# Fitting a nanobody to a Porticoccaceae carrier domain

A methionine sits on a helix with acidic residues close beside it, offering a binder an oily side chain amid negative charge. It marks the site on our target, a carrier domain-containing protein from unclassified Porticoccaceae.

Target sequence: MNTPDVISTTVYDLILASPMTKIKDVEPEHVLSEIKMDSLEKLSMAMDLEETFEIDMSDEDIEGFETVSDVITYLQRAVKSSD

Starting nanobody: EVQLVESGGGLVQAGGSLRLSCAASGFTVSKYTMYWYRQAPGKEREWVAAINKRGRTVYADSVKGRFTISRDNSKNTVYLQMNSLKPEDTAVYYCNVKIIESPRGFWAYWGQGTQVTVSS

All structures and outcomes here come from computer prediction rather than measurement. Numbering is sequential along each chain, not by an antibody scheme.

At the start, the binder's Thr33, Ala50, Asn52 and Val58 surround that methionine, Met47, while its Tyr35 and Lys98 engage target Asp48. Each step mutates the template, meaning the best design so far.

## Step 1: Tyr35→Met + Phe106→Val

Q: What happens when CDR1 and CDR3 each trade an aromatic ring for an aliphatic side chain?

A: The variant scores about level with the template, which stays. Met35 rests against target Ser44 but lacks tyrosine's hydrogen bonds to Ser44 and Asp48. Val106 keeps the contact with target Leu14 and adds Asp13, while binder Lys98 gains target Ala17. The extra packing may offset the lost bonds.

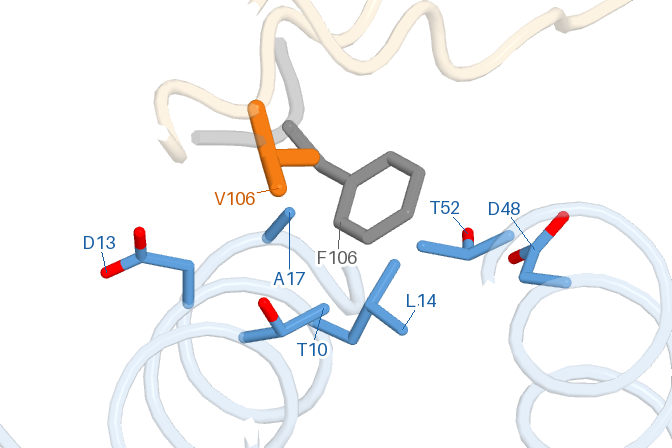
Phe106→Val near target Asp13 and Leu14, with the old side chain gray, the new one orange and target residues blue. Each close-up shows one of several predicted models, with close polar atoms joined by dashes; the text goes by what most predictions agree on, which may be fewer bonds.

## Step 2: Thr33→Tyr + Lys53→Arg + Lys98→Met + Arg104→Thr

Q: How do larger residues in CDR1 and CDR2 combine with a less positive CDR3?

A: Binding is predicted to be worse. In the template, Thr33 and Lys53 meet target Glu51, while Lys98 and Arg104 form salt bridges with target Asp48 and Asp13. The variant cannot be placed reliably, so lost charge pairing and crowding at 33 are only plausible causes.

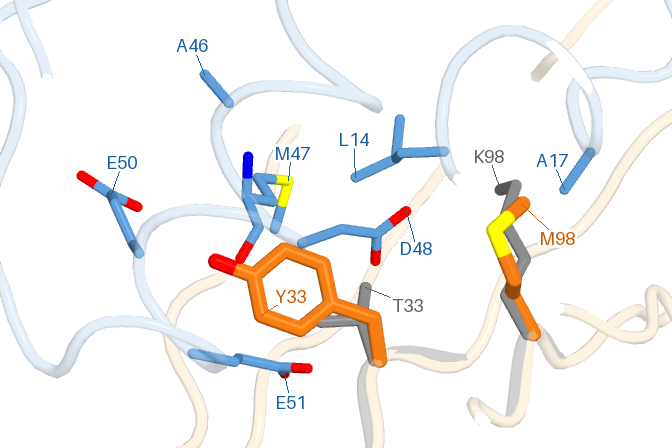
Thr33→Tyr and Lys98→Met, overlaid on the template's pose, near target Met47, Asp48 and Glu51.

## Step 3: Thr33→Arg + Ile100→Leu

Q: Does an arginine in CDR1, with a conservative CDR3 swap, suit this acidic target?

A: The pair scores below the template. Thr33 lies against target Met47 and hydrogen-bonds to Glu51, whereas Ile100 only grazes target Thr52. No dependable pose emerges for their replacements. Arginine may be too long here despite its complementary charge.

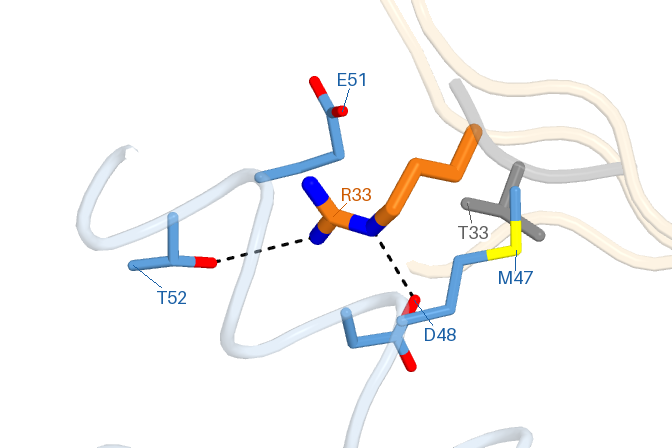
Thr33→Arg beside target Met47, Asp48 and Glu51.

## Step 4: Thr33→Arg + Tyr35→Ile

Q: What if that arginine comes with a nearby isoleucine instead?

A: The predicted effect is negative, and the pose is again uncertain. Isoleucine cannot reproduce Tyr35's hydrogen bonds to target Ser44 and Asp48. Step 1 tolerates that loss, however, so suspicion leans toward bulk at 33.

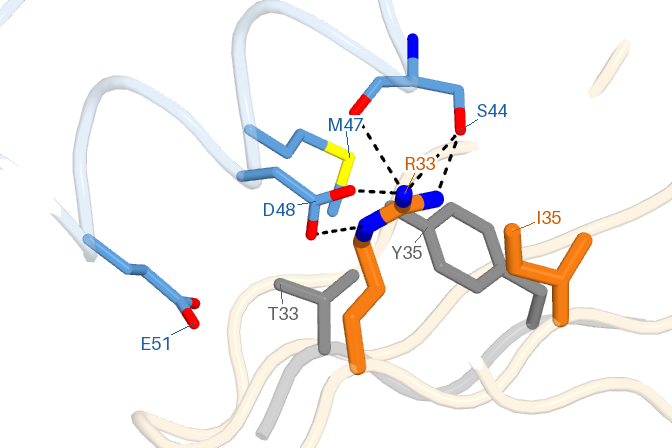
Thr33→Arg and Tyr35→Ile with target Ser44, Met47, Asp48 and Glu51.

## Step 5: Tyr32→Asn + Tyr35→Lys + Asn52→Lys + Ile99→Leu

Q: How do lysines in CDR1 and CDR2 fare alongside two peripheral swaps?

A: This variant is predicted to bind better and becomes the template. Lys35 preserves the hydrogen bonding to target Ser44 and forms a salt bridge with Asp48. Lys52 lies on target Met47, as asparagine did, and also pairs with Glu50. Lysine's carbon stem and charged tip seem well matched to this mixed surface.

Neither Asn32 nor Leu99 makes a lasting contact. Framework Tyr37 gains hydrogen bonds to target Glu41 and Ser44, while binder Thr33 leaves Met47 and binder Arg54 loses its bridge to target Asp56.

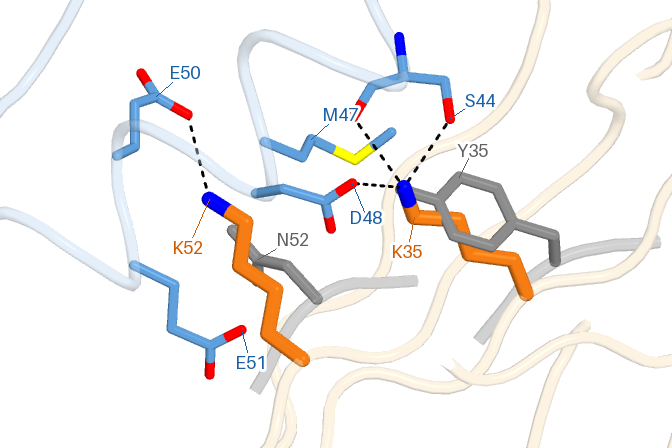
Tyr35→Lys and Asn52→Lys with target Ser44, Met47, Asp48 and Glu50.

## Step 6: Lys35→Ala + Ala108→Ile

Q: What follows from shrinking position 35 while enlarging a CDR3 residue?

A: The mutations are predicted to diminish binding sharply, and they leave no trustworthy pose. Alanine cannot supply Lys35's bonds to target Ser44 and Asp48. Ala108 only brushes target Ala17, but a bulkier isoleucine could also interfere.

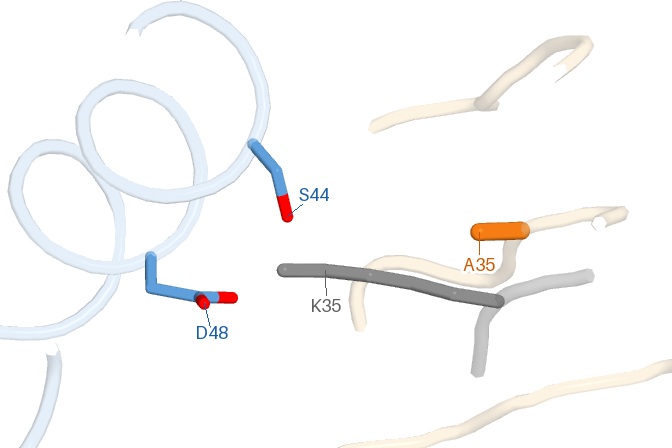
Lys35→Ala opposite target Ser44 and Asp48.

## Step 7: Lys52→Arg + Phe106→Leu

Q: How much does shape matter when charge and hydrophobic character are conserved?

A: The variant scores far below the template. Lys52 spans target Met47 and Glu50, and Phe106 nestles among target Thr10, Leu14 and Thr52. Arginine's broad tip or the missing ring might spoil the fit, but without a reliable pose the cause is unclear.

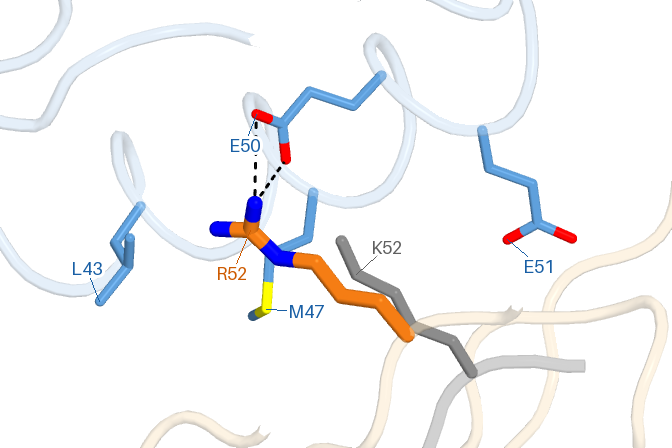
Lys52→Arg near target Met47, Glu50 and Glu51.

## Step 8: Thr33→Ile + Lys35→Tyr + Lys52→Gly + Lys98→Leu

Q: What does a less charged, more hydrophobic binding face do?

A: It is predicted to destabilize the complex greatly. The three lysines pair with target Asp48 and Glu50, and Thr33 hydrogen-bonds to target Glu51. The new contacts cannot be assigned, but removing those salt bridges together is the likeliest cause.

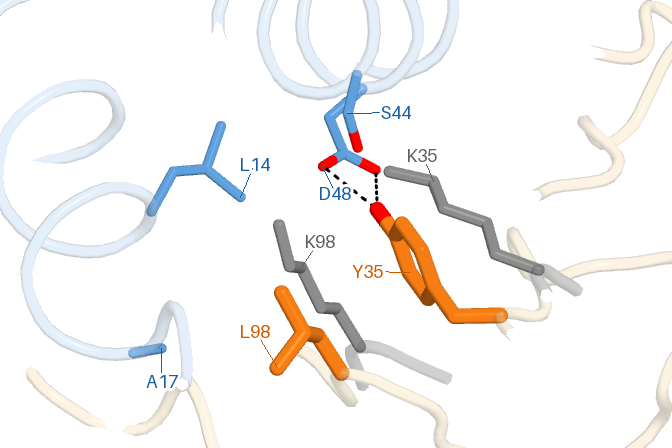
Lys35→Tyr and Lys98→Leu with target Ala17, Ser44 and Asp48.

## Step 9: Thr33→Val + Val58→Met

Q: What about hydrophobic swaps in CDR1 and CDR2 that leave the charges alone?

A: These are predicted to boost binding, and both are carried forward. Val33, about the size of threonine, replaces a hydrogen bond to target Glu51 with packing. Met58 takes over valine's contact with target Met47, perhaps fitting more flexibly. Binder Lys52 also shifts off Met47 and gains a salt bridge to Glu51.

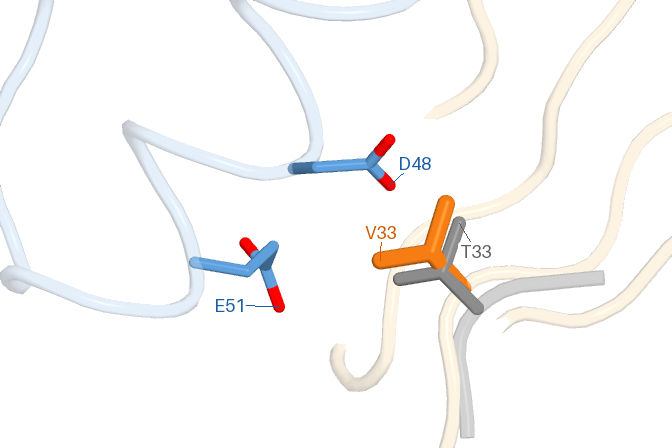
Thr33→Val beside target Asp48 and Glu51.

## Step 10: Lys53→Ser + Arg56→Asn

Q: How does CDR2 respond when two basic residues turn neutral?

A: The variant scores above the template and replaces it. Ser53 keeps the backbone hydrogen bond to target Glu51 and adds another where lysine simply packed. Binder position 56 stays marginal, skimming target Met47 instead of target Asp56. Binder Lys52 moves from Glu51 back onto Met47. Neither removed charge forms a salt bridge in the outgoing template, which may make both dispensable.

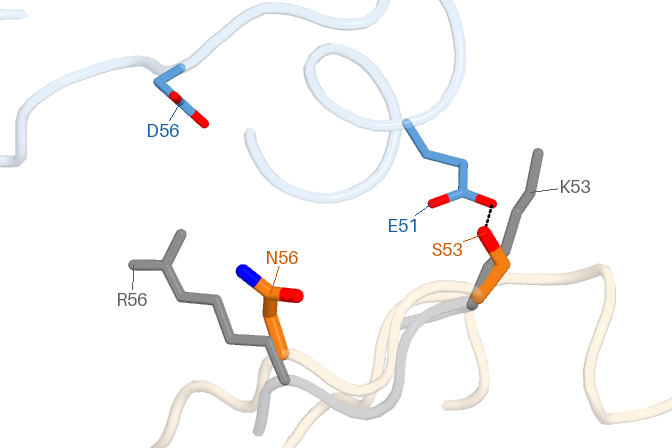
Lys53→Ser and Arg56→Asn with target Glu51 and Asp56.

## Step 11: Lys52→Ser + Phe106→Leu

Q: What does another lysine-to-serine swap do, paired with leucine in CDR3?

A: The design is predicted to bind worse. Ser52 loses the salt bridge to target Glu50 and scarcely reaches Met47. Leu106 retains phenylalanine's contacts with target Asp13 and Leu14, which points to position 52 as the probable cause.

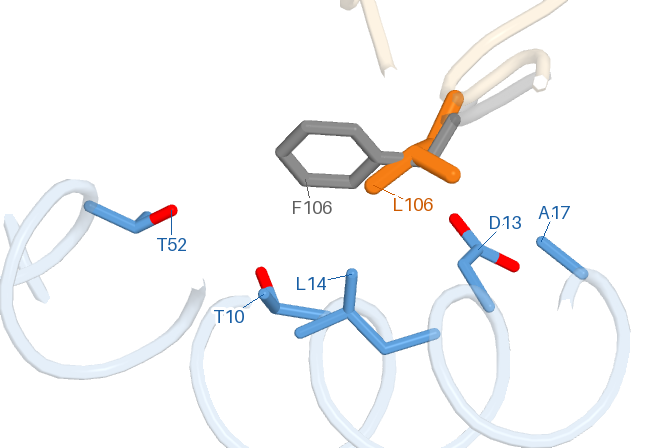
Phe106→Leu near target Asp13 and Leu14.

## Step 12: Lys31→Arg + Lys35→His

Q: How do arginine and histidine compare with the lysines of CDR1?

A: The predicted effect is positive, and both join the template. His35 exchanges the salt bridge to target Asp48 for a hydrogen bond, still bonds to Ser44, and now packs against it too. A compact polar ring may fit this helix more snugly. Arg31, like lysine, hardly reaches target Glu51. Elsewhere, binder Trp47 and Met58 gain contacts with target Leu40 and Leu43, respectively.

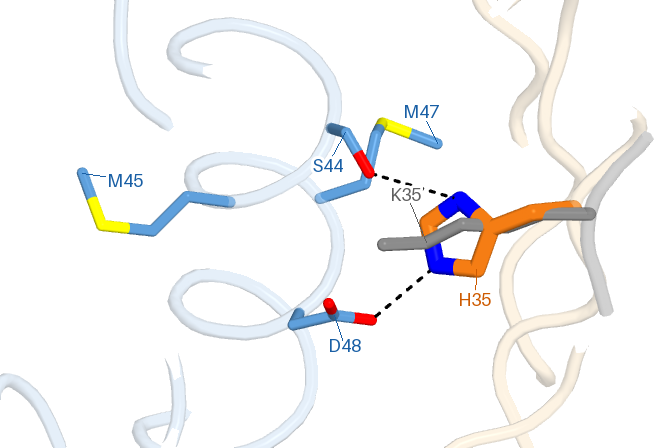
Lys35→His facing target Ser44, Met47 and Asp48.

## Step 13: Val33→Asn + Asn56→Gln + Thr57→Ser + Phe106→Ile

Q: What comes of an amide at 33, with related residues swapped into CDR2 and CDR3?

A: Predicted binding is much worse. Asn33 hydrogen-bonds to target Asp48 and the Met47 backbone but gives up valine's packing on Met47. Ile106 stays against target Leu14 and makes a backbone hydrogen bond to Asp13, while Gln56 and Ser57 lose already faint contacts. Binder His35 loses its bond to target Ser44, and binder Ser53 its backbone bond to Glu51. The new bonds apparently do not repay these losses.

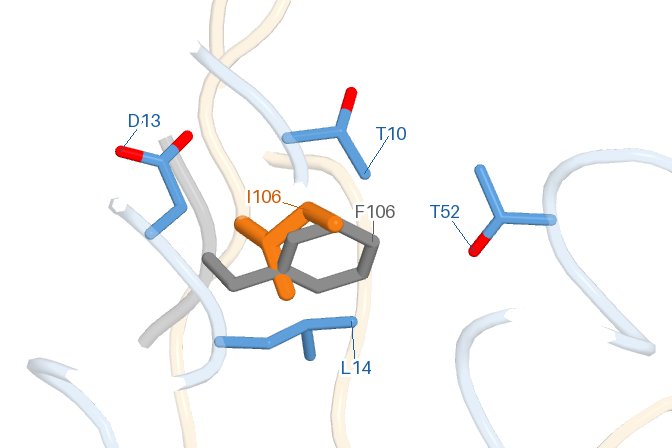
Phe106→Ile among target Thr10, Asp13, Leu14 and Thr52.

## Step 14: Ala50→Asp + Phe106→Gly

Q: What is the effect of an acid in CDR2 and a glycine in CDR3?

A: Together they are predicted to destabilize the complex severely, with no credible pose. Ala50 sits against target Met47, and Phe106 covers target Asp13 and Leu14. Burying a carboxylate and deleting a hydrophobic side chain could each be costly.

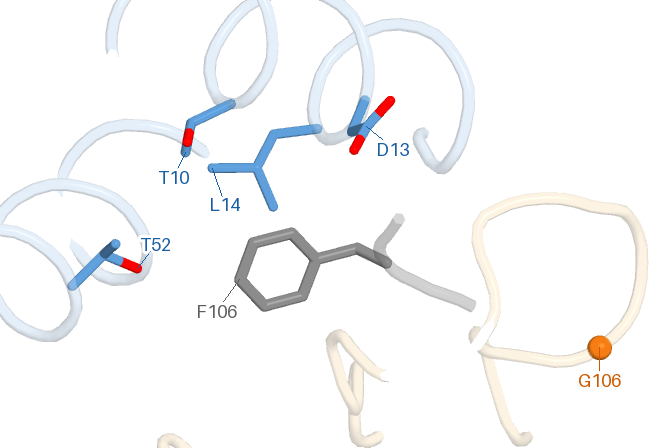
Phe106→Gly, overlaid on the template's pose, near target Asp13 and Leu14.

## Step 15: Lys98→Arg + Gly105→Asp

Q: How does CDR3 take a larger base and an added acid?

A: The variant scores below the template. Arg98 keeps the bridge to target Asp48, packs against Leu14 instead of Ala17, and bonds to Ser44, which binder His35 releases. Asp105, like glycine, only grazes target Asp13. Competition for Ser44 or repulsion from Asp13 may be responsible.

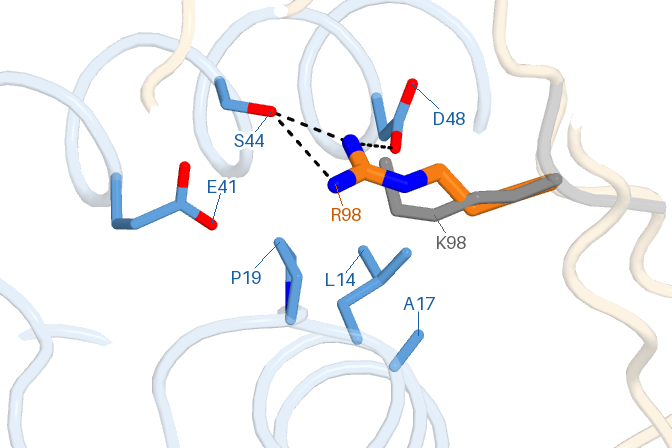
Lys98→Arg with target Leu14, Ala17, Ser44 and Asp48.

## Step 16: Val33→Asp + Asn56→Asp

Q: What if CDR1 and CDR2 each receive an aspartate?

A: The predicted effect is strongly negative. Asp33 touches target Met47 and Glu51 as valine does, but brings its charge close to Asp48 and Glu51, making repulsion likely. The binder's new Asp56 has no stable contact, and its Ser53 loses the backbone bond to Glu51.

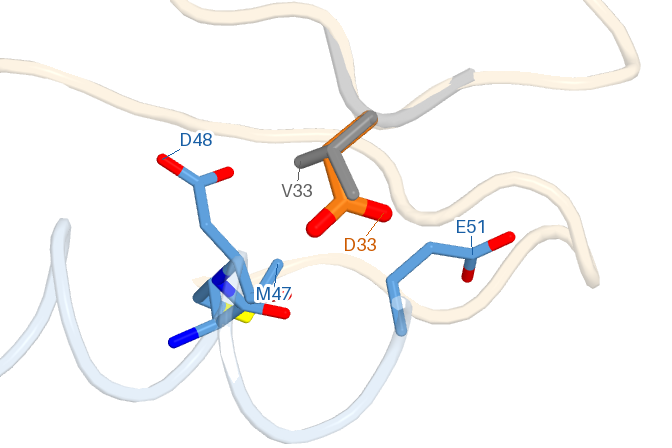
Val33→Asp beside target Met47, Asp48 and Glu51.

## Step 17: Arg31→Ser + Ser53→Asn + Gly105→Ala + Phe106→Asp

Q: How do mutations across all three loops fare when one puts an acid at 106?

A: They are predicted to diminish binding greatly. Asp106 abandons the ring's contacts with target Asp13 and Leu14, plausibly because an acid suits neither. Asn53 still hydrogen-bonds to target Glu51 but loses the backbone bond, and Ser31 and Ala105 drift out of marginal contact. A new salt bridge from binder Arg54 to Glu51 does not appear to compensate.

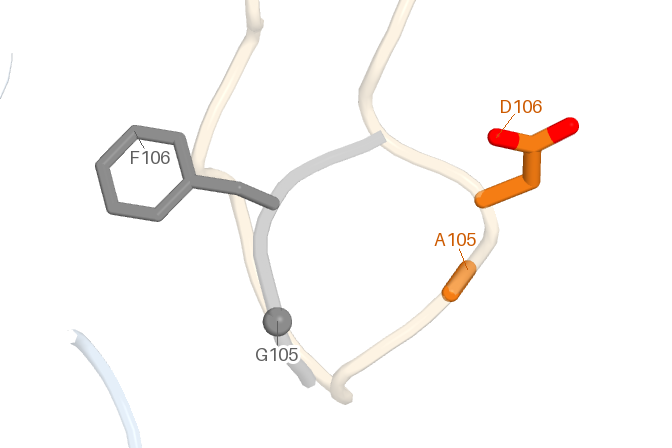
Phe106→Asp and Gly105→Ala, with the template overlaid on the variant's pose.

## Step 18: Arg31→Gln + Asn32→Glu + His35→Tyr + Asn56→His

Q: What happens when tyrosine returns to 35 amid three peripheral mutations?

A: The design scores far below the template. Tyr35 bonds to target Ser44 and Asp48 and packs more widely than histidine, yet binder Val33 loses target Met47 and binder Tyr37 loses target Glu41. The other mutated positions make little or no contact before or after. The larger ring may displace its neighbors, or the more negative CDR1 may be repelled.

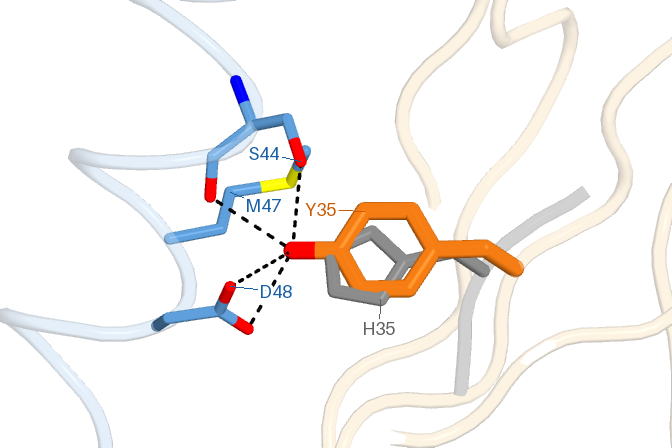
His35→Tyr facing target Ser44, Met47 and Asp48.

## The resulting design

The best design comes from step 12 and is predicted to bind far better than the start. It carries Lys31→Arg + Tyr32→Asn + Thr33→Val + Tyr35→His + Asn52→Lys + Lys53→Ser + Arg56→Asn + Val58→Met + Ile99→Leu.

Final sequence: EVQLVESGGGLVQAGGSLRLSCAASGFTVSRNVMHWYRQAPGKEREWVAAIKSRGNTMYADSVKGRFTISRDNSKNTVYLQMNSLKPEDTAVYYCNVKLIESPRGFWAYWGQGTQVTVSS

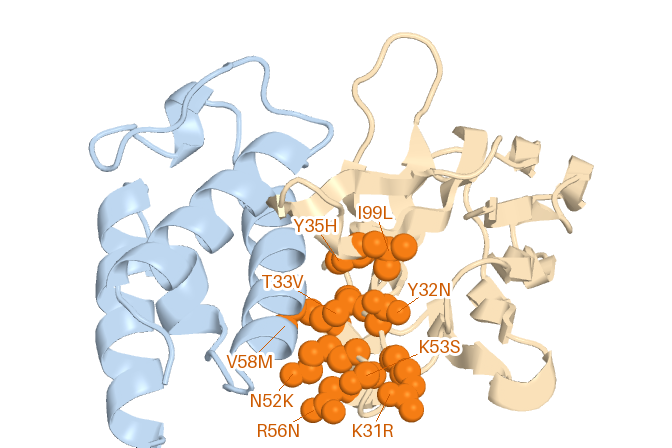
The final complex, with the target pale blue, the binder pale orange and side chains that differ from the start as orange spheres.

## What this target wants

Because the mutations come in groups, preferences at single positions are inferences. Around target Met47, the predictions favor small hydrophobic residues at binder positions 33 and 50, with methionine at 58. For the polar surroundings, they favor histidine at 35 bonding to target Ser44 and Asp48, serine at 53 bonding to Glu51, and lysines at 52 and 98 pairing with Glu50 and Asp48.

Binder position 106 appears to need a hydrophobic side chain against target Leu14. The framework also contributes, with Trp47 against target Leu40 and Leu43, and Tyr37 and Trp110 against target Pro19.

The predictions disfavor bulk at 33, acids at 33, 50 or 106, and stripping away salt-bridging lysines without replacing their bonds. They favor positive charge where it reaches a particular acid and leaves room for the packing around Met47.